Designing a nanobody against a transglutaminase-like enzyme

How can a binder settle on a surface where positive and negative charges lie side by side? At this site on a transglutaminase-like enzyme from Eggerthellaceae, lysines and arginines mingle with acidic residues and nonpolar patches, so a side chain drawn to one neighbor may be repelled by the next. All structures and binding effects described here are inferred by computation, not observed in experiments.

The target, possibly a single domain of the enzyme: MDIDFAKKKERRVFNNVKLLIRTYGPENARRIRLRVLEFNTARFLADIPETPPPRRHKLTNRKEEYAVDVKHPFRLVFTPDPASPKSADGAYDISEVTGIIILRVEDYHGN

The starting nanobody (VHH): QVQLVESGGGLVQPGRSLRLSCAASGYSLEYRSLAWYRQAPGKQRELVASITYDGETNYADSVKGRFTISRDNGKNTVYLQMNSLKPEDTAVYYCNVWDTDYWGQGTQVTVSS

A model of the two together, with the target as the first chain:
């Protein structure tokens, strides 16, 4: 899938392994790189498993935010590219989503 | 079809205000960082202001304290409030979805006594 970033800082950090480690620590950096590789390899968002290790899931508090696991209790939050096809009800058809926007890394308690 | 349309430009006297709008169609701005750029005749395009999807703002030094960027995700629109306009602010103003090729066509702002 095509991977974009919502903020310049995250693009810079994710594209530099040393900055990624400094920002998130070595274990989170390793897991983030695995999730990014999985995103790059998948053709569609639906191809990312809802089972561990990624455990893709939709967040209940935001309309079109999805997450995958990194080092517990942290998660990588992203959204479908707004140019992605929508179904008749106006929701994204994740079987047709080929691009995502990385938003942030957060813990499950919002920190 | 993604479209960005700027409006609100015009001819004004120094010290006056203008409010620019940029409305998007065919593309949701909700999770995107947005920017205003300007280009004066014979000059390179320069960043004026930016706003992240979660509301963090940044301004060029030449406009700090005079210009305010804002967004209304419900209207799929980004704004630039330009106060205390100077002749040096004369340019074509463009909105942009950050780190994309999505640009508006521009709106002319002319500040002349």
């Amino acid at each position: 899938m095509d991977i974009d970033f919502a903020k310049k800082k995250e693009r810079r950090v994710f594209n530099n392994v040393k900055l990624l480690i400094r920002t998130y620590g070595p274990e989170n950096a390793r897991r983030i790189r695995l999730r990014v590789l999985e995103f790059n390899t998948a053709r569609f968002l639906a191809d990312i498993p809802e089972t561990p290790p990624p455990r893709r899931h939709k967040l209940t508090n935001r309309k079109e935010e999805y997450a995958v696991d990194v080092k517990h209790p942290f998660r990588l939050v992203f959204t479908p590219d707004p140019a992605s096809p929508k179904s008749a009800d106006g929701a994204y058809d994740i079987s047709e989503v080929t691009g995502i926007i990385i938003l942030r890394v957060e813990d499950y308690h919002g920190n | 079809q993604v479209q960005l349309v700027e409006s609100g430009g015009g001819l004004v006297q120094p010290g006056r205000s203008l409010r620019l709008s940029c409305a998007a169609s065919g593309y949701s701005l909700e999770y995107r960082s947005l920017a205003w750029y300007r280009q004066a005749p014979g000059k390179q395009r320069e960043l004026v202001a930016s706003i992240t999807y979660d509301g963090e703002t940044n301004y060029a030094d030449s406009v700090k304290g005079r210009f305010t960027i804002s967004r209304d995700n419900g209207k799929n629109t980004v704004y630039l409030q330009m106060n205390s306009l100077k002749p040096e602010d004369t340019a074509v103003y463009y909105c942009n979805v950050w780190d994309t090729d999505y640009w508006g066509q521009g709106t002319q702002v002319t500040v002349s006594s």

Residues are numbered sequentially along each chain, with no antibody numbering scheme. Each mutant is compared with the parent sequence, meaning the best design so far. The first parent is the starting nanobody, which cannot be placed reliably on the target.

1. What happens with Y27A/W98Y, which shrinks aromatic side chains in the binder's CDR1 and CDR3 loops? Predicted binding is reduced. Neither parent nor mutant has a dependable pose, so contacts cannot explain the loss or divide it between the substitutions. Both are dropped.

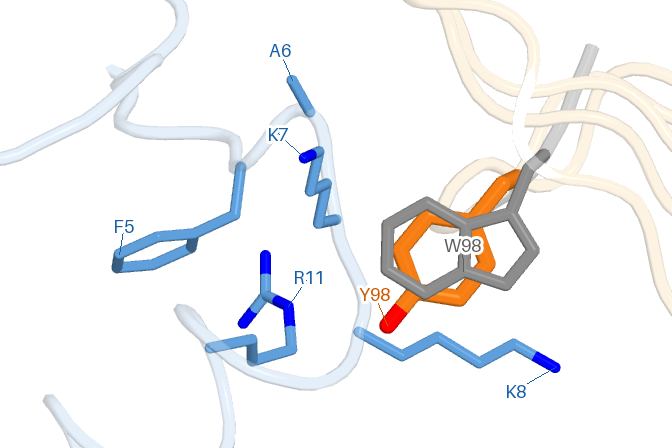
W98Y near target Ala6, Lys7 and Lys8, with the old side chain in gray, the new one in orange and target residues in blue. In every panel, a dashed line is a polar contact in that particular model; the text goes by what most predictions agree on, which may be fewer bonds.

2. How does Y27L/D99M fare, putting nonaromatic, hydrophobic side chains into CDR1 and CDR3? The result is a predicted loss. The nanobody's placement remains uncertain, leaving no structural explanation, and the parent sequence stands.

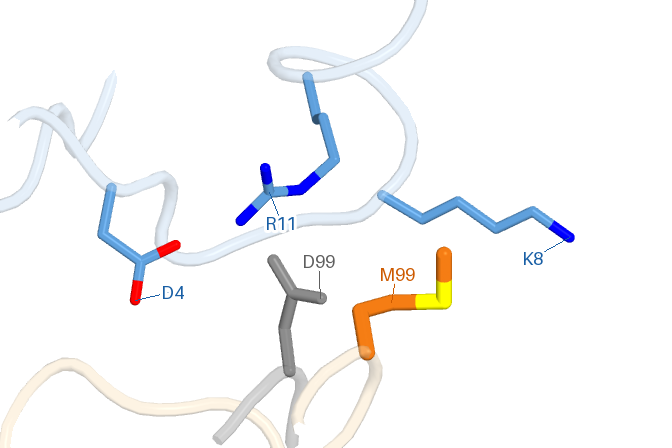
D99M near target Asp4, Lys8 and Arg11.

3. What if D99R reverses a charge in CDR3? Predicted binding is improved, and a credible pose emerges. Binder Arg99 lies against Asp4, on a target strand, and Arg11, on a helix. It forms a salt bridge with Asp4, which apparently outweighs the nearby positive charge of Arg11. D99R is carried forward.

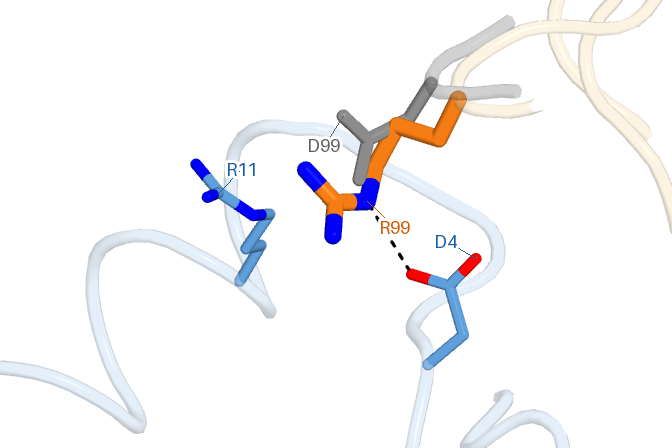
D99R with target Asp4 and Arg11.

4. What comes of R32Y/D54I, replacing charged residues in CDR1 and CDR2 with bulky neutral ones? A large predicted loss follows. In the parent, binder Arg32 pairs with target Asp4 and rests on Ile101, while binder Asp54 lies along target Lys7 and pairs with its charge. Neither replacement can form a salt bridge, which may be why the pose becomes unreliable, though their effects cannot be separated here. The mutant is discarded.

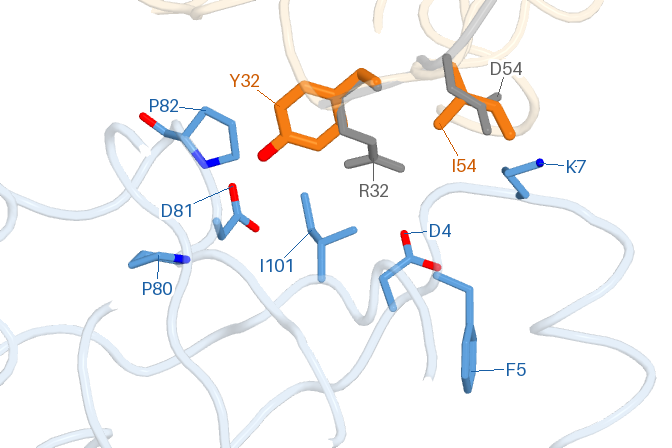
R32Y/D54I laid onto the parent's pose, with target Asp4, Lys7 and Ile101.

5. Can Y31Q exchange a CDR1 ring for a flexible amide? Predicted binding is sharply reduced. Binder Tyr31 hydrogen-bonds to target Glu65 and fits against Glu65, Thr79 and Leu103; with glutamine, no clear pose survives. Glutamine can also donate hydrogen bonds, so the missing feature is plausibly the flat, rigid ring. Tyr31 stays in the parent.

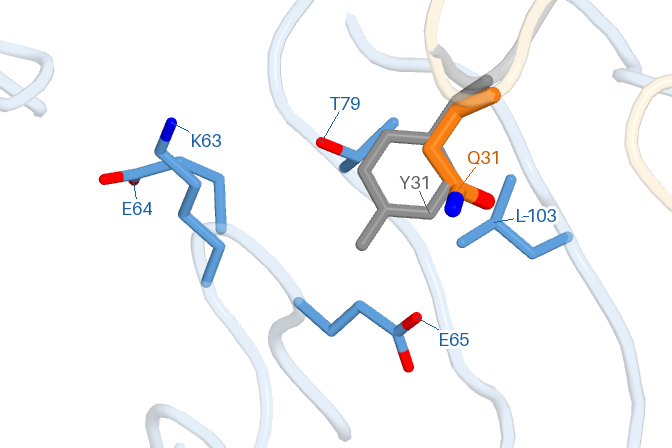
Y31Q laid onto the parent's pose, with target Glu65, Thr79 and Leu103.

6. What does S33T do by adding a methyl group in CDR1? It brings a predicted gain. Serine and threonine both hydrogen-bond to the backbone of target Ala6, so the contacts do not explain the difference. Threonine's branched side chain may hold the local structure steadier. S33T joins the parent sequence.

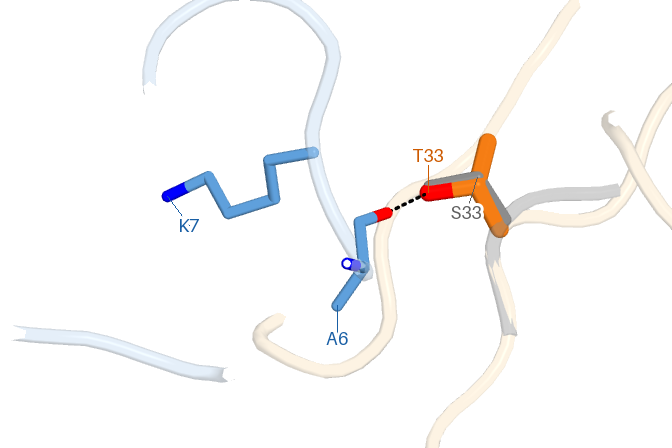
S33T with target Ala6 and Lys7.

7. How does CDR1 respond to S28A/R32Q, which removes a hydroxyl and a charge? Predicted binding is greatly reduced. Binder residue 28 only grazes target Pro82, whether serine or alanine. Binder Gln32 loses arginine's salt bridge to target Asp4 and merely brushes Pro82 and Ile101. That makes R32Q the likelier cause, although the pair does not isolate it. Neither is kept.

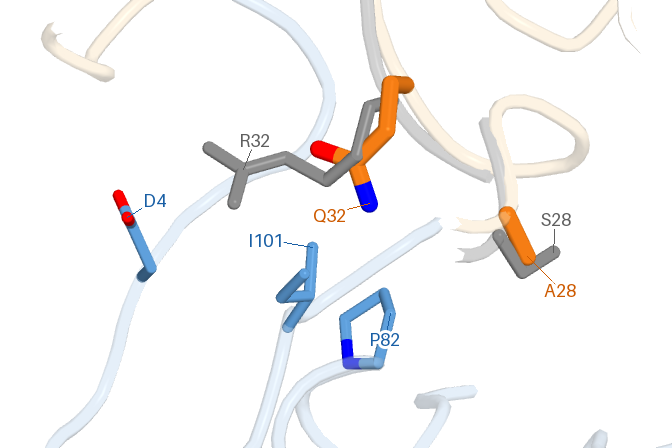
S28A/R32Q with target Asp4, Pro82 and Ile101.

8. What if R99D restores the original CDR3 aspartate, now alongside Thr33? The outcome is a predicted loss. Binder Asp99 forms a salt bridge with target Arg11, but sits near the like charge of Asp4 and lacks arginine's packing against both. Since either residue meets an attraction and a repulsion, arginine's longer reach and larger surface may decide the matter. Arg99 remains.

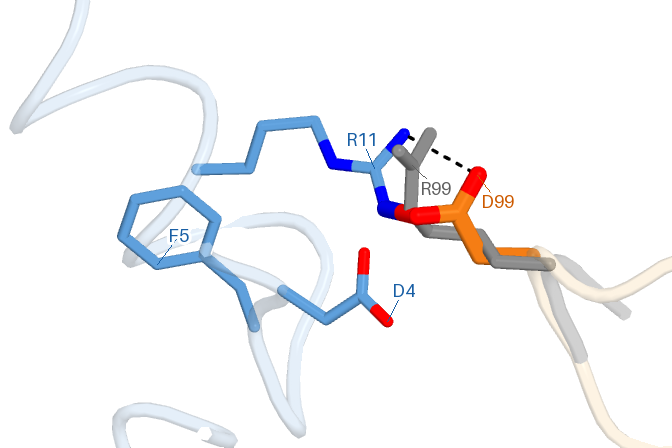
R99D with target Asp4 and Arg11.

9. What follows when Y27S puts a small polar residue in CDR1? The predicted loss is large. Binder Tyr27 leans on Pro82 and Ala83 in a target loop, whereas serine scarcely reaches them. Proline makes a good partner for aromatic rings, and losing that contact probably accounts for the drop. The parent keeps Tyr27.

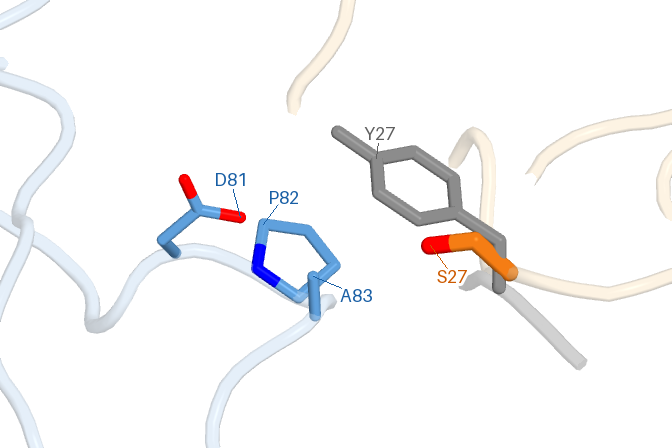
Y27S with target Pro82 and Ala83.

10. Where does R32K/Y53L lead, retaining a positive charge in CDR1 and hydrophobic bulk in CDR2? Predicted binding is much reduced, and the pose becomes uncertain. In the parent, binder Tyr53 nestles against target Ala6, Lys7 and Leu103, and hydrogen-bonds to Arg104 and the Leu103 backbone. Leucine has neither its ring nor its hydroxyl, while lysine may not reproduce binder Arg32's fit with target Asp4 and Ile101. Either could be responsible, and both are dropped.

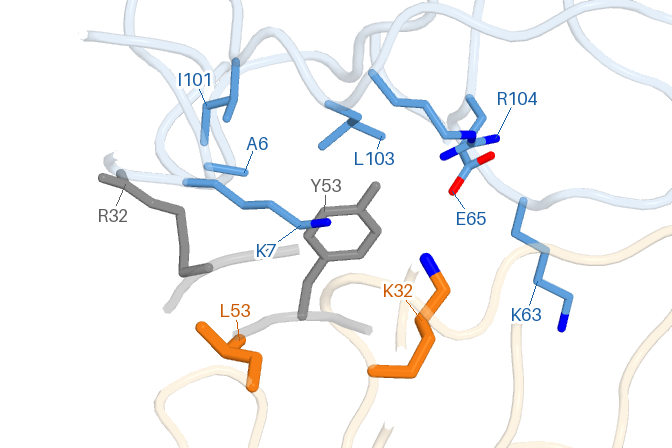
R32K/Y53L with target Ala6, Lys7, Ile101, Leu103 and Arg104.

11. What is the effect of S28E/N58D, adding negative charge to CDR1 and CDR2? Predicted binding is improved. Where binder Ser28 only skims target Pro82, the longer Glu28 reaches Lys86 and forms a salt bridge. Binder residue 58 has no lasting target contact in either form. The new bridge is a plausible explanation, but the gain belongs to the pair, and both are carried forward.

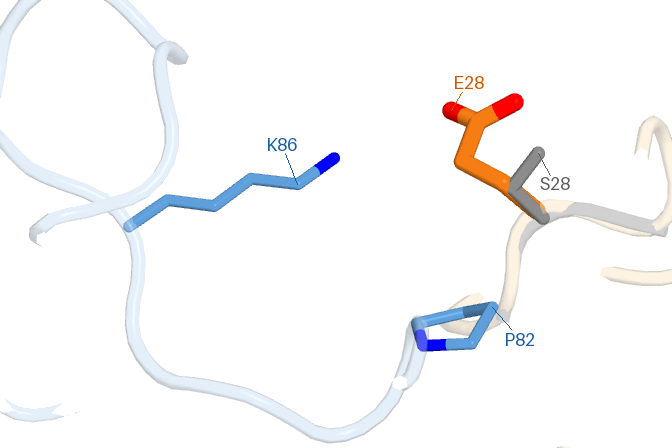
S28E with target Pro82 and Lys86.

12. And Y31H/G55L, with a smaller ring in CDR1 and a leucine in CDR2? This mutant shows a predicted gain. Binder His31 preserves tyrosine's hydrogen bond to target Glu65 and its packing against Glu65, Thr79 and Leu103, consistent with a preference for a polar ring. Binder residue 55 makes no persistent target contact before or after. Elsewhere, binder Glu28 acquires a salt bridge to target Lys63, which may contribute. Neither substitution can be credited alone, and both enter the parent sequence.

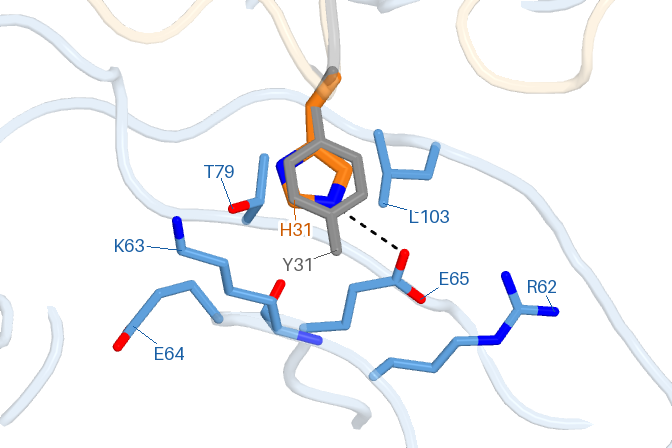
Y31H with target Lys63, Glu65, Thr79 and Leu103.

13. What happens when L55G/R99D returns a CDR2 and a CDR3 position to their starting residues? There is a large predicted loss. Binder Asp99 again pairs with target Arg11 while sitting close to Asp4, giving up arginine's packing. Residue 55 still has no stable target contact, but neighboring binder Asp54 stops packing against target Lys7. The drop exceeds that for R99D alone, hinting that Leu55 supports CDR2, though the parent has also changed since then. Leu55 and Arg99 stay.

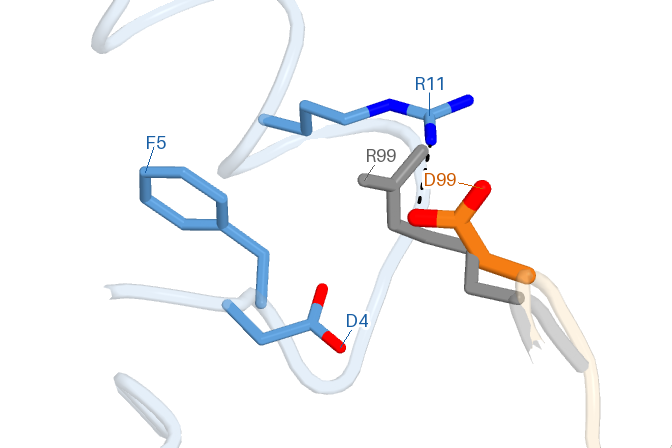
R99D with target Asp4 and Arg11.

14. How does Y27K fare, with a long, charged side chain in CDR1? Predicted binding is strongly reduced, and the nanobody shifts on the target. Like serine, binder Lys27 makes only glancing contact with target Pro82 and Ala83. Length evidently does not replace tyrosine's broad face, and the substitution is dropped.

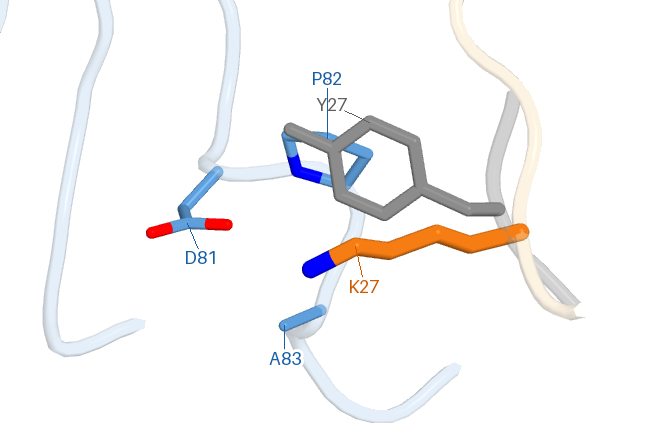
Y27K with target Asp81, Pro82 and Ala83.

15. What does D54N do, keeping a CDR2 side chain's shape while removing its charge? It causes a large predicted loss, leaving no trustworthy pose. Asparagine is nearly the size of binder Asp54 but cannot form its salt bridge with target Lys7. Charge therefore seems essential here, which also fits the earlier mutant containing isoleucine. Asp54 is retained.

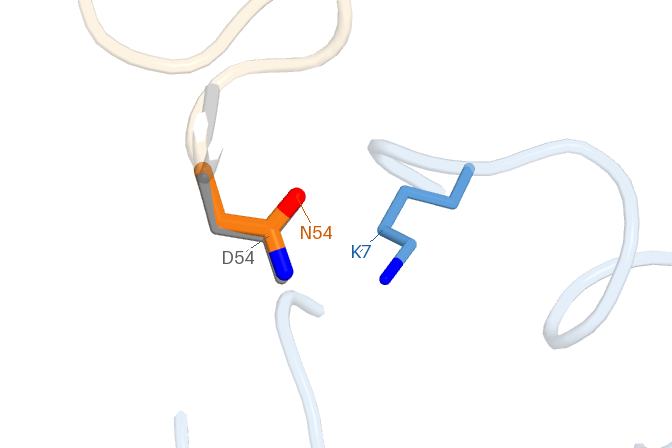
D54N laid onto the parent's pose, with target Lys7.

16. What about R32K on its own, exchanging one positive CDR1 residue for another? Predicted binding is greatly reduced, and the nanobody can no longer be placed with confidence. Charge alone is apparently insufficient. The flat guanidinium group and longer reach of binder Arg32 may let it pair with target Asp4 while resting on Ile101, a combination that lysine, glutamine and tyrosine would struggle to match. Arg32 stays.

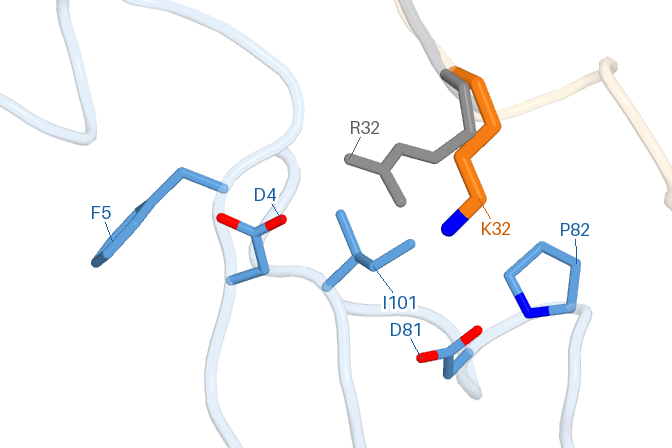
R32K laid onto the parent's pose, with target Asp4 and Ile101.

The best design overall is mutant 12, which carries S28E/Y31H/S33T/G55L/N58D/D99R relative to the start. Its predicted binding is greatly improved, and its interface is modelled with confidence.

Its sequence: QVQLVESGGGLVQPGRSLRLSCAASGYELEHRTLAWYRQAPGKQRELVASITYDLETDYADSVKGRFTISRDNGKNTVYLQMNSLKPEDTAVYYCNVWRTDYWGQGTQVTVSS

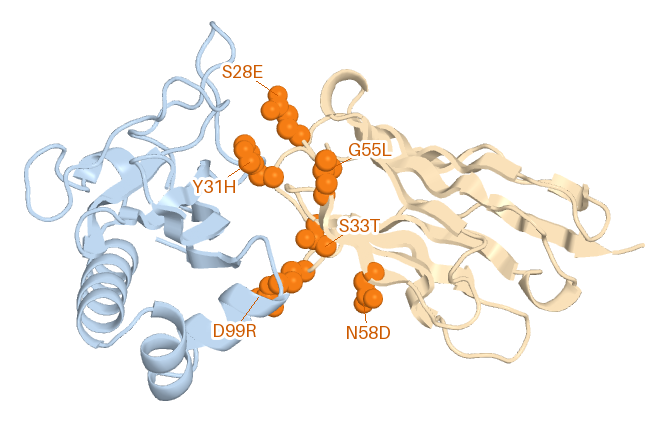
The final complex, with the target in pale blue, the binder in pale orange and side chains that differ from the start as orange spheres.

So what does this target want from a binder? The predictions favor precisely placed charges: arginines at binder positions 32 and 99 facing target Asp4, and aspartate at 54 facing target Lys7, which binder Glu56 and Thr52 also contact. Binder Glu28 complements target Lys63 and Lys86, though it was never tested alone.

They also favor rings: binder Tyr27 against target Pro82 and Ala83, and histidine or tyrosine at 31 against Glu65, Thr79 and Leu103. Binder Tyr53 covers target Ala6, Lys7 and Leu103, and binder Trp98 covers Ala6, Lys7 and Lys8, but these two were changed only in pairs. At binder position 33, threonine is preferred to serine beside the target's Ala6 backbone. Binder Leu55 and Asp58 come along without steady target contacts or isolated evidence of benefit.

The predictions argue against giving up the rings at binder positions 27 and 31, neutralizing Asp54, placing aspartate at 99, or treating lysine as a stand-in for Arg32.